# A helical minibinder against a phage tail tube assembly chaperone

A phenylalanine set among methionines marks the largely helical site studied here, on a phage tail tube assembly chaperone from Jeotgalibaca porci. The binder is a 75-residue miniprotein that lays two helices against it. All structures and outcomes below come from computational prediction, and binding has not been measured.

Target sequence: MADTIKISLQKELGIKKDFEIKTSNRNIMKVTEMQLKMAQAEDTEGKTGIEIMKMSLEAIKANVDFLTDIFKLNKEQVGRLEDMDTTETTILVNRVFMRLMGNTDEEVEAIFAEPVEDGEEVGKE

Starting binder: MDEVSEEEIRELRREIREAFRELVHALRELRKRLNSGDFDSEDEEEFEEELRKLFRRAGRLNELMFLLMFARLRQ

Predicted complex (target, then binder):
Amino acid sequence: MADTIKISLQKELGIKKDFEIKTSNRNIMKVTEMQLKMAQAEDTEGKTGIEIMKMSLEAIKANVDFLTDIFKLNKEQVGRLEDMDTTETTILVNRVFMRLMGNTDEEVEAIFAEPVEDGEEVGKE
Amino acid sequence: MDEVSEEEIRELRREIREAFRELVHALRELRKRLNSGDFDSEDEEEFEEELRKLFRRAGRLNELMFLLMFARLRQ
Repeated sequence: MADTIKISLQKELGIKKDFEIKTSNRNIMKVTEMQLKMAQAEDTEGKTGIEIMKMSLEAIKANVDFLTDIFKLNKEQVGRLEDMDTTETTILVNRVFMRLMGNTDEEVEAIFAEPVEDGEEVGKE
Repeated sequence: MDEVSEEEIRELRREIREAFRELVHALRELRKRLNSGDFDSEDEEEFEEELRKLFRRAGRLNELMFLLMFARLRQ
């Protein structure tokens, strides 16, 4: 019936309630549209430094627009989102992608649990 | 629908996890460079290269997520 996932934005935006997001065809299409925009931004070959900077600004705007639309953020919450560190906004967008694509919260969190700062690959065996 | 599809999905999830970790690493390295105050005009090419690397990492992750989505539709 209702296929929903719960996503917390407390760390990022200080919002105490959890968001219930339907894994509907509509939301999957929004993910797909966002991923297509990012795929277009992937092609940096032959682009000037100015073009790369423009692509960076467009990517930031696209991230904010996507999160605003998926979570139905109000103006105050969008303001908090625009004040976020760009790195954290990008990470949040990709976490939302993976959650909507069927990955569990545990699987997504495992990706961020081990920062790769050193040669800590020895325990992979 | 078949065993090959299940193996493909498992491999895609593994590759997604690896690509995600690479993206996070690239984002953290870029932030470190920006925060260190080392950025100047001579580092402009290096900054542009880091941005190109970041877009390549994001694109690879995107591609893998597309492939996973389509693989699951074929099941």

Each round makes one or more swaps in the parent sequence, meaning the best design so far, and is judged against it.

## The methionine patch and the flanks of the site

The first round makes the swap M69R in the binder's second helix, and the modelled interface improves. Met69 lies against target Met101; Arg69 keeps that contact and adds a hydrogen bond to the same residue's backbone. Arginine probably suits the spot because its long stem can pack while its tip donates hydrogen bonds. Binder Arg17 also gains a bond to the backbone of target Ala110. M69R is carried forward.

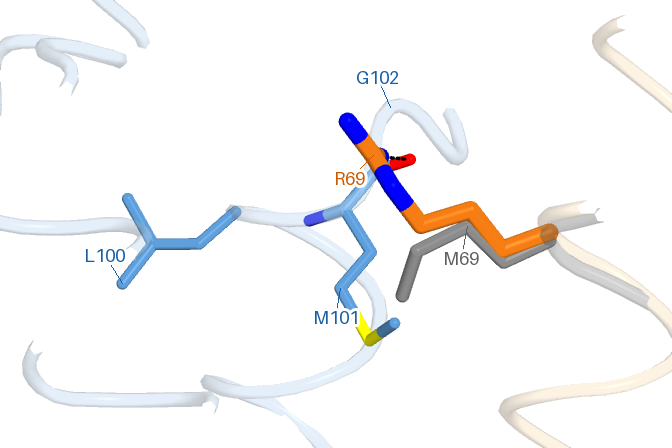
M69R beside target Leu100, Met101 and Gly102, with the old side chain gray, the new one orange and the target's residues blue. Only one of the repeated predictions is pictured each time, with dashes for its possible hydrogen bonds; the text counts only contacts that most of the models share.

R17N and F55I, made together, are predicted to be very damaging. In the parent sequence, first-helix Arg17 bonds to target Ala110, while second-helix Phe55 rests on target Ala41, Thr44, Met55 and Ser56. Both replacements are smaller and may fall short of these partners, but the variant cannot be placed reliably on the target. Neither is kept.

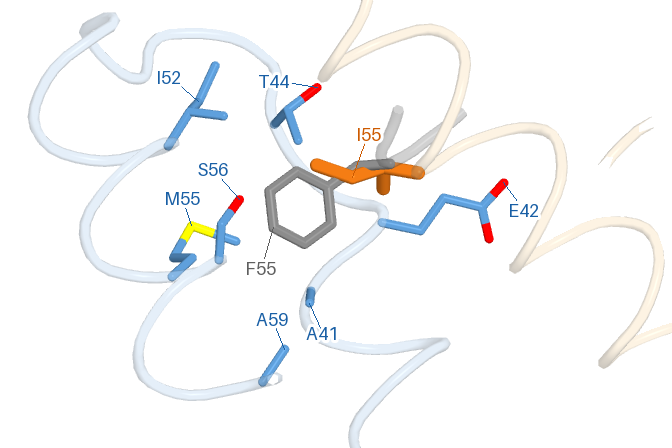
F55I with target Ala41, Thr44, Ile52, Met55 and Ser56.

The next round pairs L51Y with R72G in the second helix, and the modelled interaction gets much weaker. Leu51 normally fits against target Ile52, Met53 and Ser56, and Arg72 forms a salt bridge with target Glu107. Tyrosine may crowd the first spot, while glycine removes the charge and tends to loosen helices. With no dependable model of the complex, these remain conjectures.

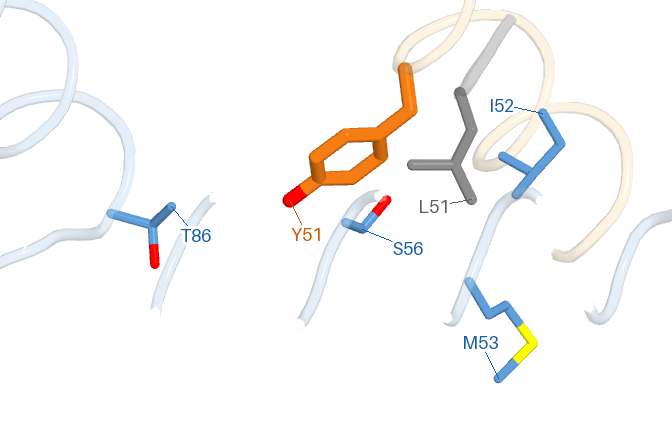
L51Y with target Ile52, Met53, Ser56 and Thr86.

R13L combined with N62A is expected to help greatly. In the first helix, Leu13 retains contact with target Ile111 but gives up arginine's salt bridge to Glu107. In the second, Ala62 still touches target Gln35, without asparagine's hydrogen bonds to it or its contact with Met38. Binder Arg17 loses its bond to Ala110, while Arg56 now meets target Glu42 and Phe66 meets Thr32 and Leu36. A small, helix-favoring alanine may let the second helix settle closer, though neither swap can be credited alone. Both join the parent sequence.

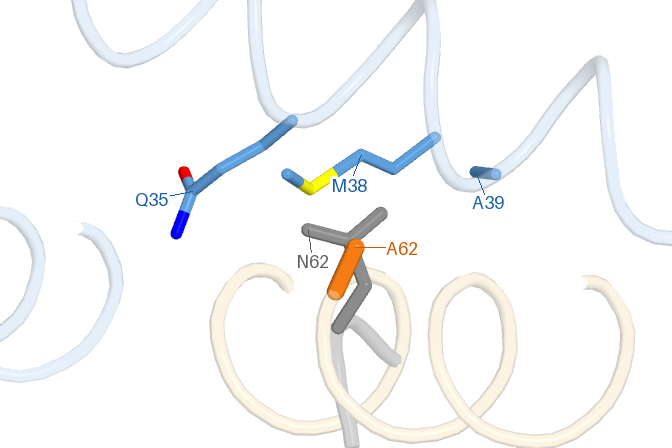
N62A with target Gln35, Met38 and Ala39.

## The target loop and the center of the interface

With R52K and R60K in the second helix, the modelled interface deteriorates. Arg52 donates hydrogen bonds to the backbone of Thr44 and Lys47 in a target loop. Lys52 still lies against target Thr44 and Ile52 but makes neither bond, which suggests that charge alone cannot replace arginine's branched tip. Position 60 only grazes target Glu42 either way.

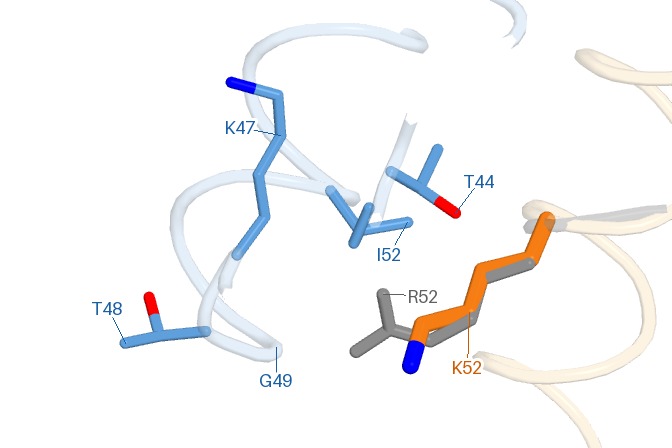
R52K with target Thr44, Lys47, Gly49 and Ile52.

M65W, also in the second helix, is predicted to impair binding severely. Trp65 touches the same target residues as Met65 (Gln35, Asn94, Phe97, Met98 and Met101) and even adds a hydrogen bond to Asn94. The contacts therefore do not explain the loss, although a large, rigid ring may fit less comfortably than a flexible chain.

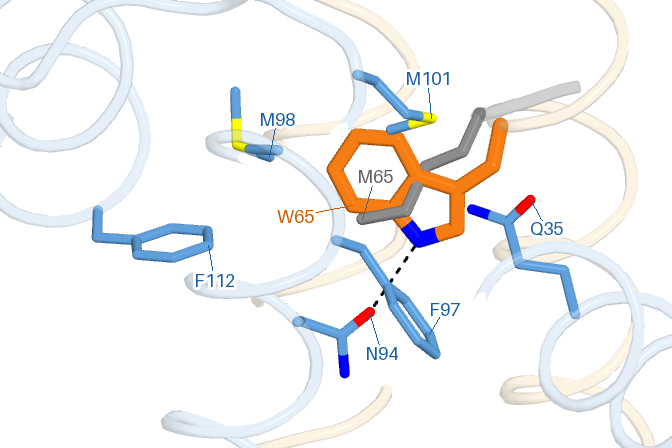
M65W among target Gln35, Asn94, Phe97, Met98 and Met101.

A round combining E18D and R52Q is expected to hurt considerably. First-helix Glu18 has no lasting target partner, and Asp18 merely brushes target Val122. The shorter, neutral Gln52 stays against target Thr44 and Ile52 but loses the bonds to the loop backbone, making it the likelier cause.

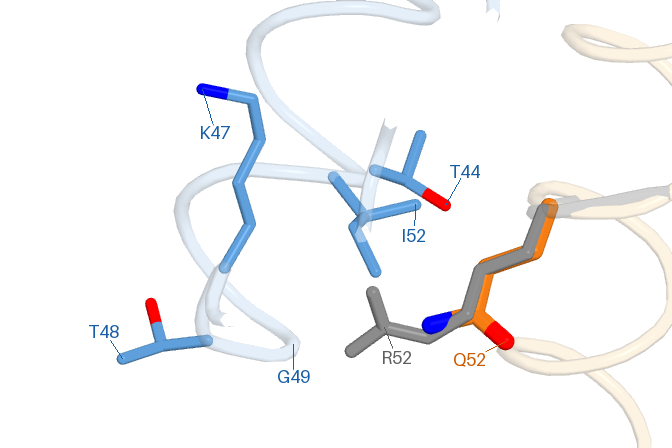
R52Q with target Thr44, Lys47, Gly49 and Ile52.

## The edges of the interface

R74M, near the binder's C-terminus, is predicted to be tolerated, with no real change. Neither side chain engages the target consistently, so the charge probably matters little here. Arg74 stays.

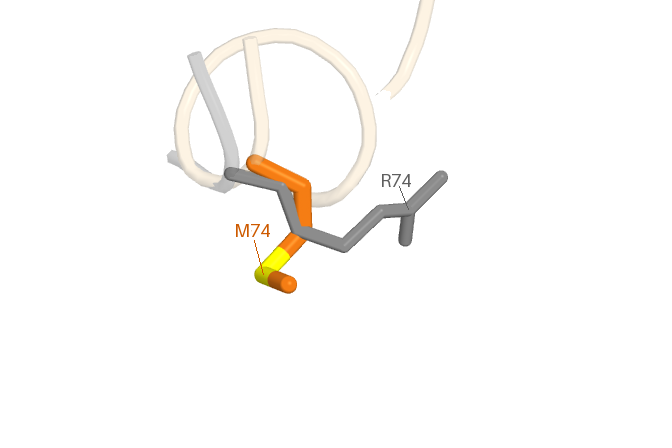
R74M, with no target residue close enough to be drawn.

After L13F in the first helix, the modelled interaction is about as strong as before. Leu13 touches target Ile111, and the larger Phe13 also reaches Asn103 and Glu107. Laying a nonpolar ring against these polar residues apparently adds little, and Leu13 is retained.

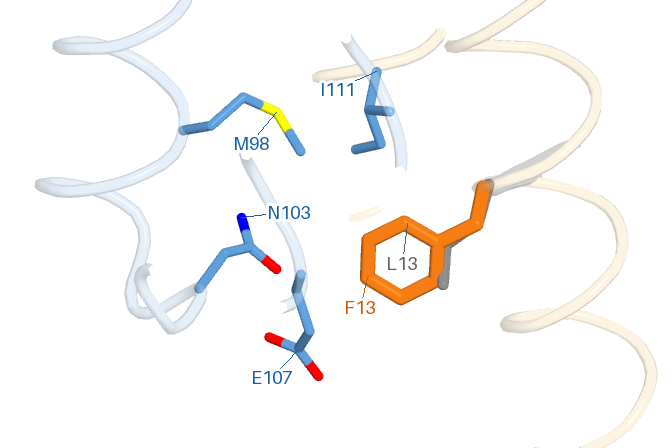
L13F with target Met98, Asn103, Glu107 and Ile111.

L68M, late in the second helix, is predicted to be highly damaging. Leu68 only skims target Met98 and Asn103, whereas Met68 sits against Met98, as binder Ile16 now does too. Added contact does not account for this result. Leucine's particular shape may help hold the binder's own helices in place.

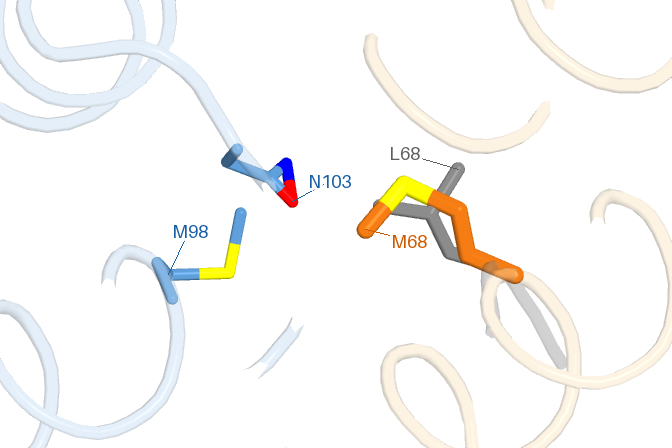
L68M with target Met98 and Asn103.

## The loop region and the first helix

F55L and L68I come next, and the modelled interface deteriorates sharply. Leu55 keeps target Ala41, Thr44 and Met55 but trades Ser56 for Ile52, while Ile68 loses even leucine's faint contacts. Binder Arg56 gains a hydrogen bond to target Thr44, to no net benefit. Since position 68 is sensitive by itself, the loss cannot be pinned on removing the ring at 55.

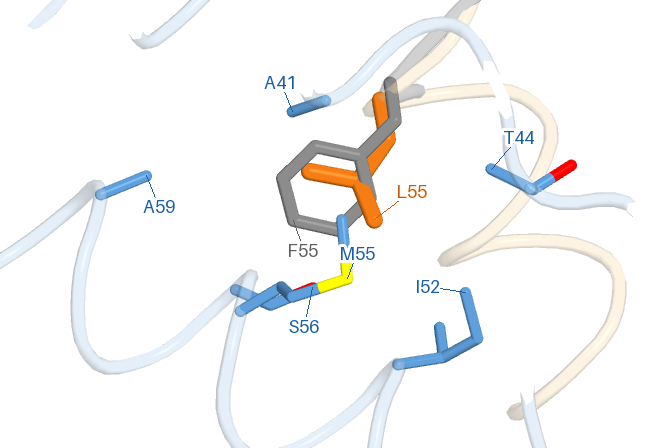
F55L with target Ala41, Thr44, Ile52, Met55 and Ser56.

Pairing R17H with R52F is expected to hurt badly. In the parent sequence, Arg17 leans on target Ile111 and Arg52 bonds to the loop. Histidine has less reach, and phenylalanine's side chain cannot donate hydrogen bonds. Either could matter, but the predicted placement is too uncertain to show new contacts.

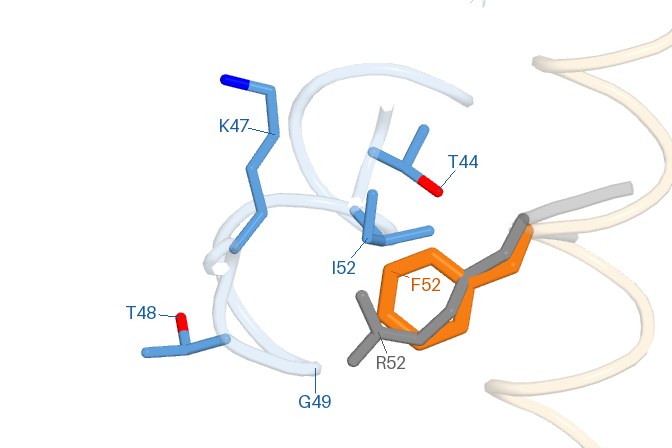
R52F with target Thr44, Lys47, Gly49 and Ile52.

When R28Y accompanies R52Q, the modelled interaction gets far weaker. First-helix Arg28 makes only glancing contact with target Thr87, and Tyr28 has no stable partner. Gln52 again keeps its packing without the backbone bonds. This recurring loss points to Arg52 as important, although every swap there has had a companion.

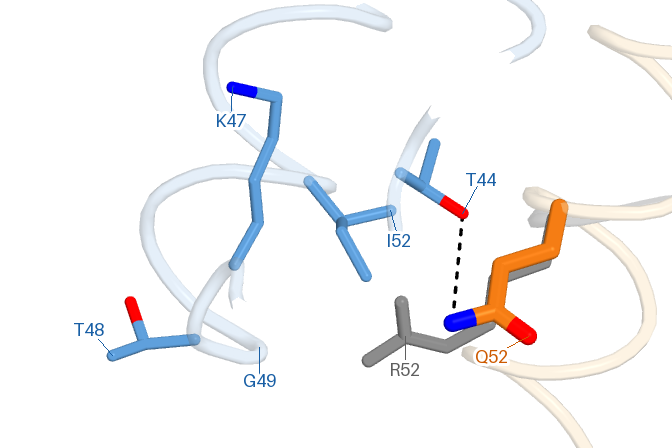
R52Q with target Thr44, Lys47, Thr48 and Ile52.

L27M together with F66I is predicted to improve binding. In the first helix, Met27 keeps leucine's contacts with target Thr87 and Thr90 and extends to Thr86. In the second, Ile66 holds target Gln35 and Leu36 but lets go of Thr32. Binder Arg28 gains a salt bridge with target Glu88, and Ala62 meets Met38. A longer chain at one spot and a smaller one at the other may seat the helices better, though their shares cannot be separated. Both swaps are carried forward.

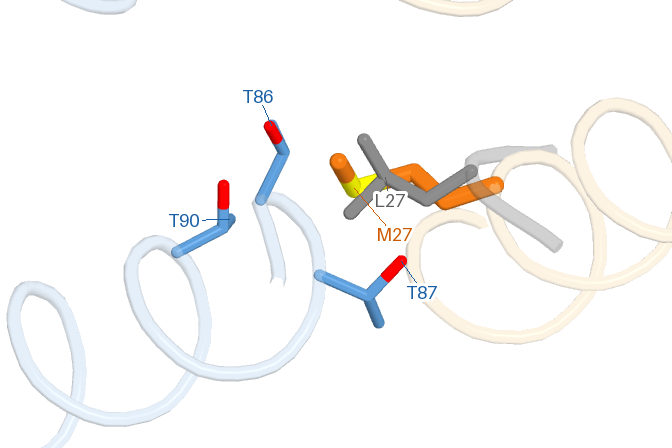
L27M with target Thr86, Thr87 and Thr90.

D2R and F20H are predicted to be tolerated, leaving the interface much as it was. Position 2, in the binder's N-terminal loop, has no regular target contact with either residue. First-helix His20 meets target Ile91 and Phe112 just as Phe20 does, suggesting that a more polar flat ring can serve. The parent sequence is unchanged.

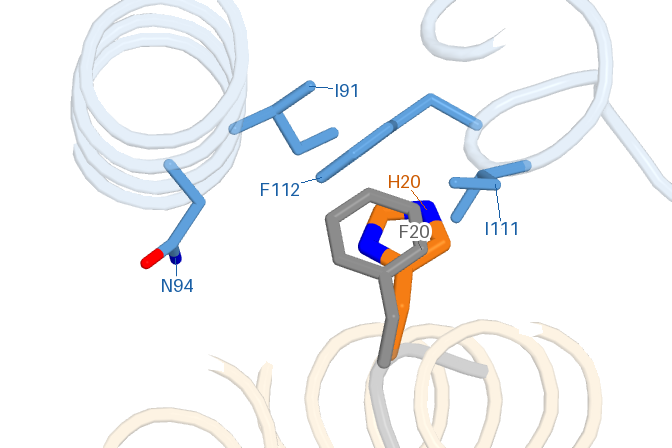
F20H with target Ile91, Asn94, Ile111 and Phe112.

A round with R31K and F55N is predicted to impair binding. First-helix Lys31 preserves the salt bridge to target Asp85 but loses arginine's packing against it. Asn55 touches only target Thr44, giving up Ala41, Met55 and Ser56. A small polar side chain probably covers this largely nonpolar patch poorly, though R31K may contribute.

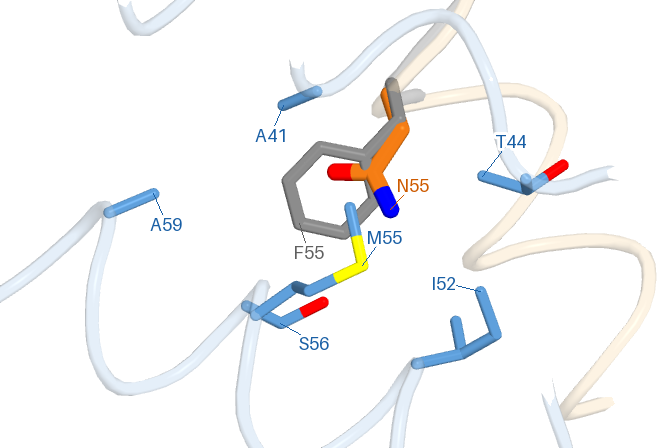
F55N with target Ala41, Thr44, Met55 and Ser56.

## What the target wants from a binder

The best design carries R13L, L27M, N62A, F66I and M69R. Its modelled interface is much better than the starting one and is predicted with confidence.

Final binder: MDEVSEEEIRELLREIREAFRELVHAMRELRKRLNSGDFDSEDEEEFEEELRKLFRRAGRLAELMILLRFARLRQ

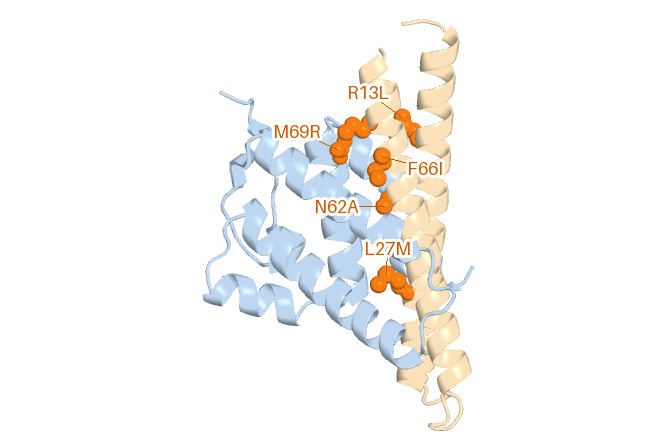
The whole final complex, with the target pale blue, the binder pale orange and side chains that differ from the start as orange spheres.

Along the binder's second helix, the predictions favor Arg52 for bonding to the backbone of target Thr44 and Lys47, with nonpolar Leu51 and Phe55 covering the neighboring surface around target Ile52 and Met55. They favor flexible Met65 against target Phe97, Met98 and Met101, with Leu68 alongside. Arg69 offers both packing and a hydrogen bond, which in the final model goes to target Thr32. Small Ala62 and aliphatic Ile66 appear to suit the surface around target Gln35, although each arrived with another swap.

Along the first helix, the models favor a ring at 20 against target Ile91 and Phe112, Met27 across the target's threonines, and positive charges at 28 and 31 facing target Glu88 and Asp85. Position 13 accepts leucine or phenylalanine, and positions 2 and 74 appear permissive.

The clearest swaps to avoid are tryptophan at 65 and methionine at 68, each predicted to be very damaging alone. Every variant lacking Arg17, Arg52 or Phe55 also fares worse, as does the one pairing L51Y with R72G, though always with two swaps at once. Across these predictions, side-chain fit appears to matter more than simply adding contacts.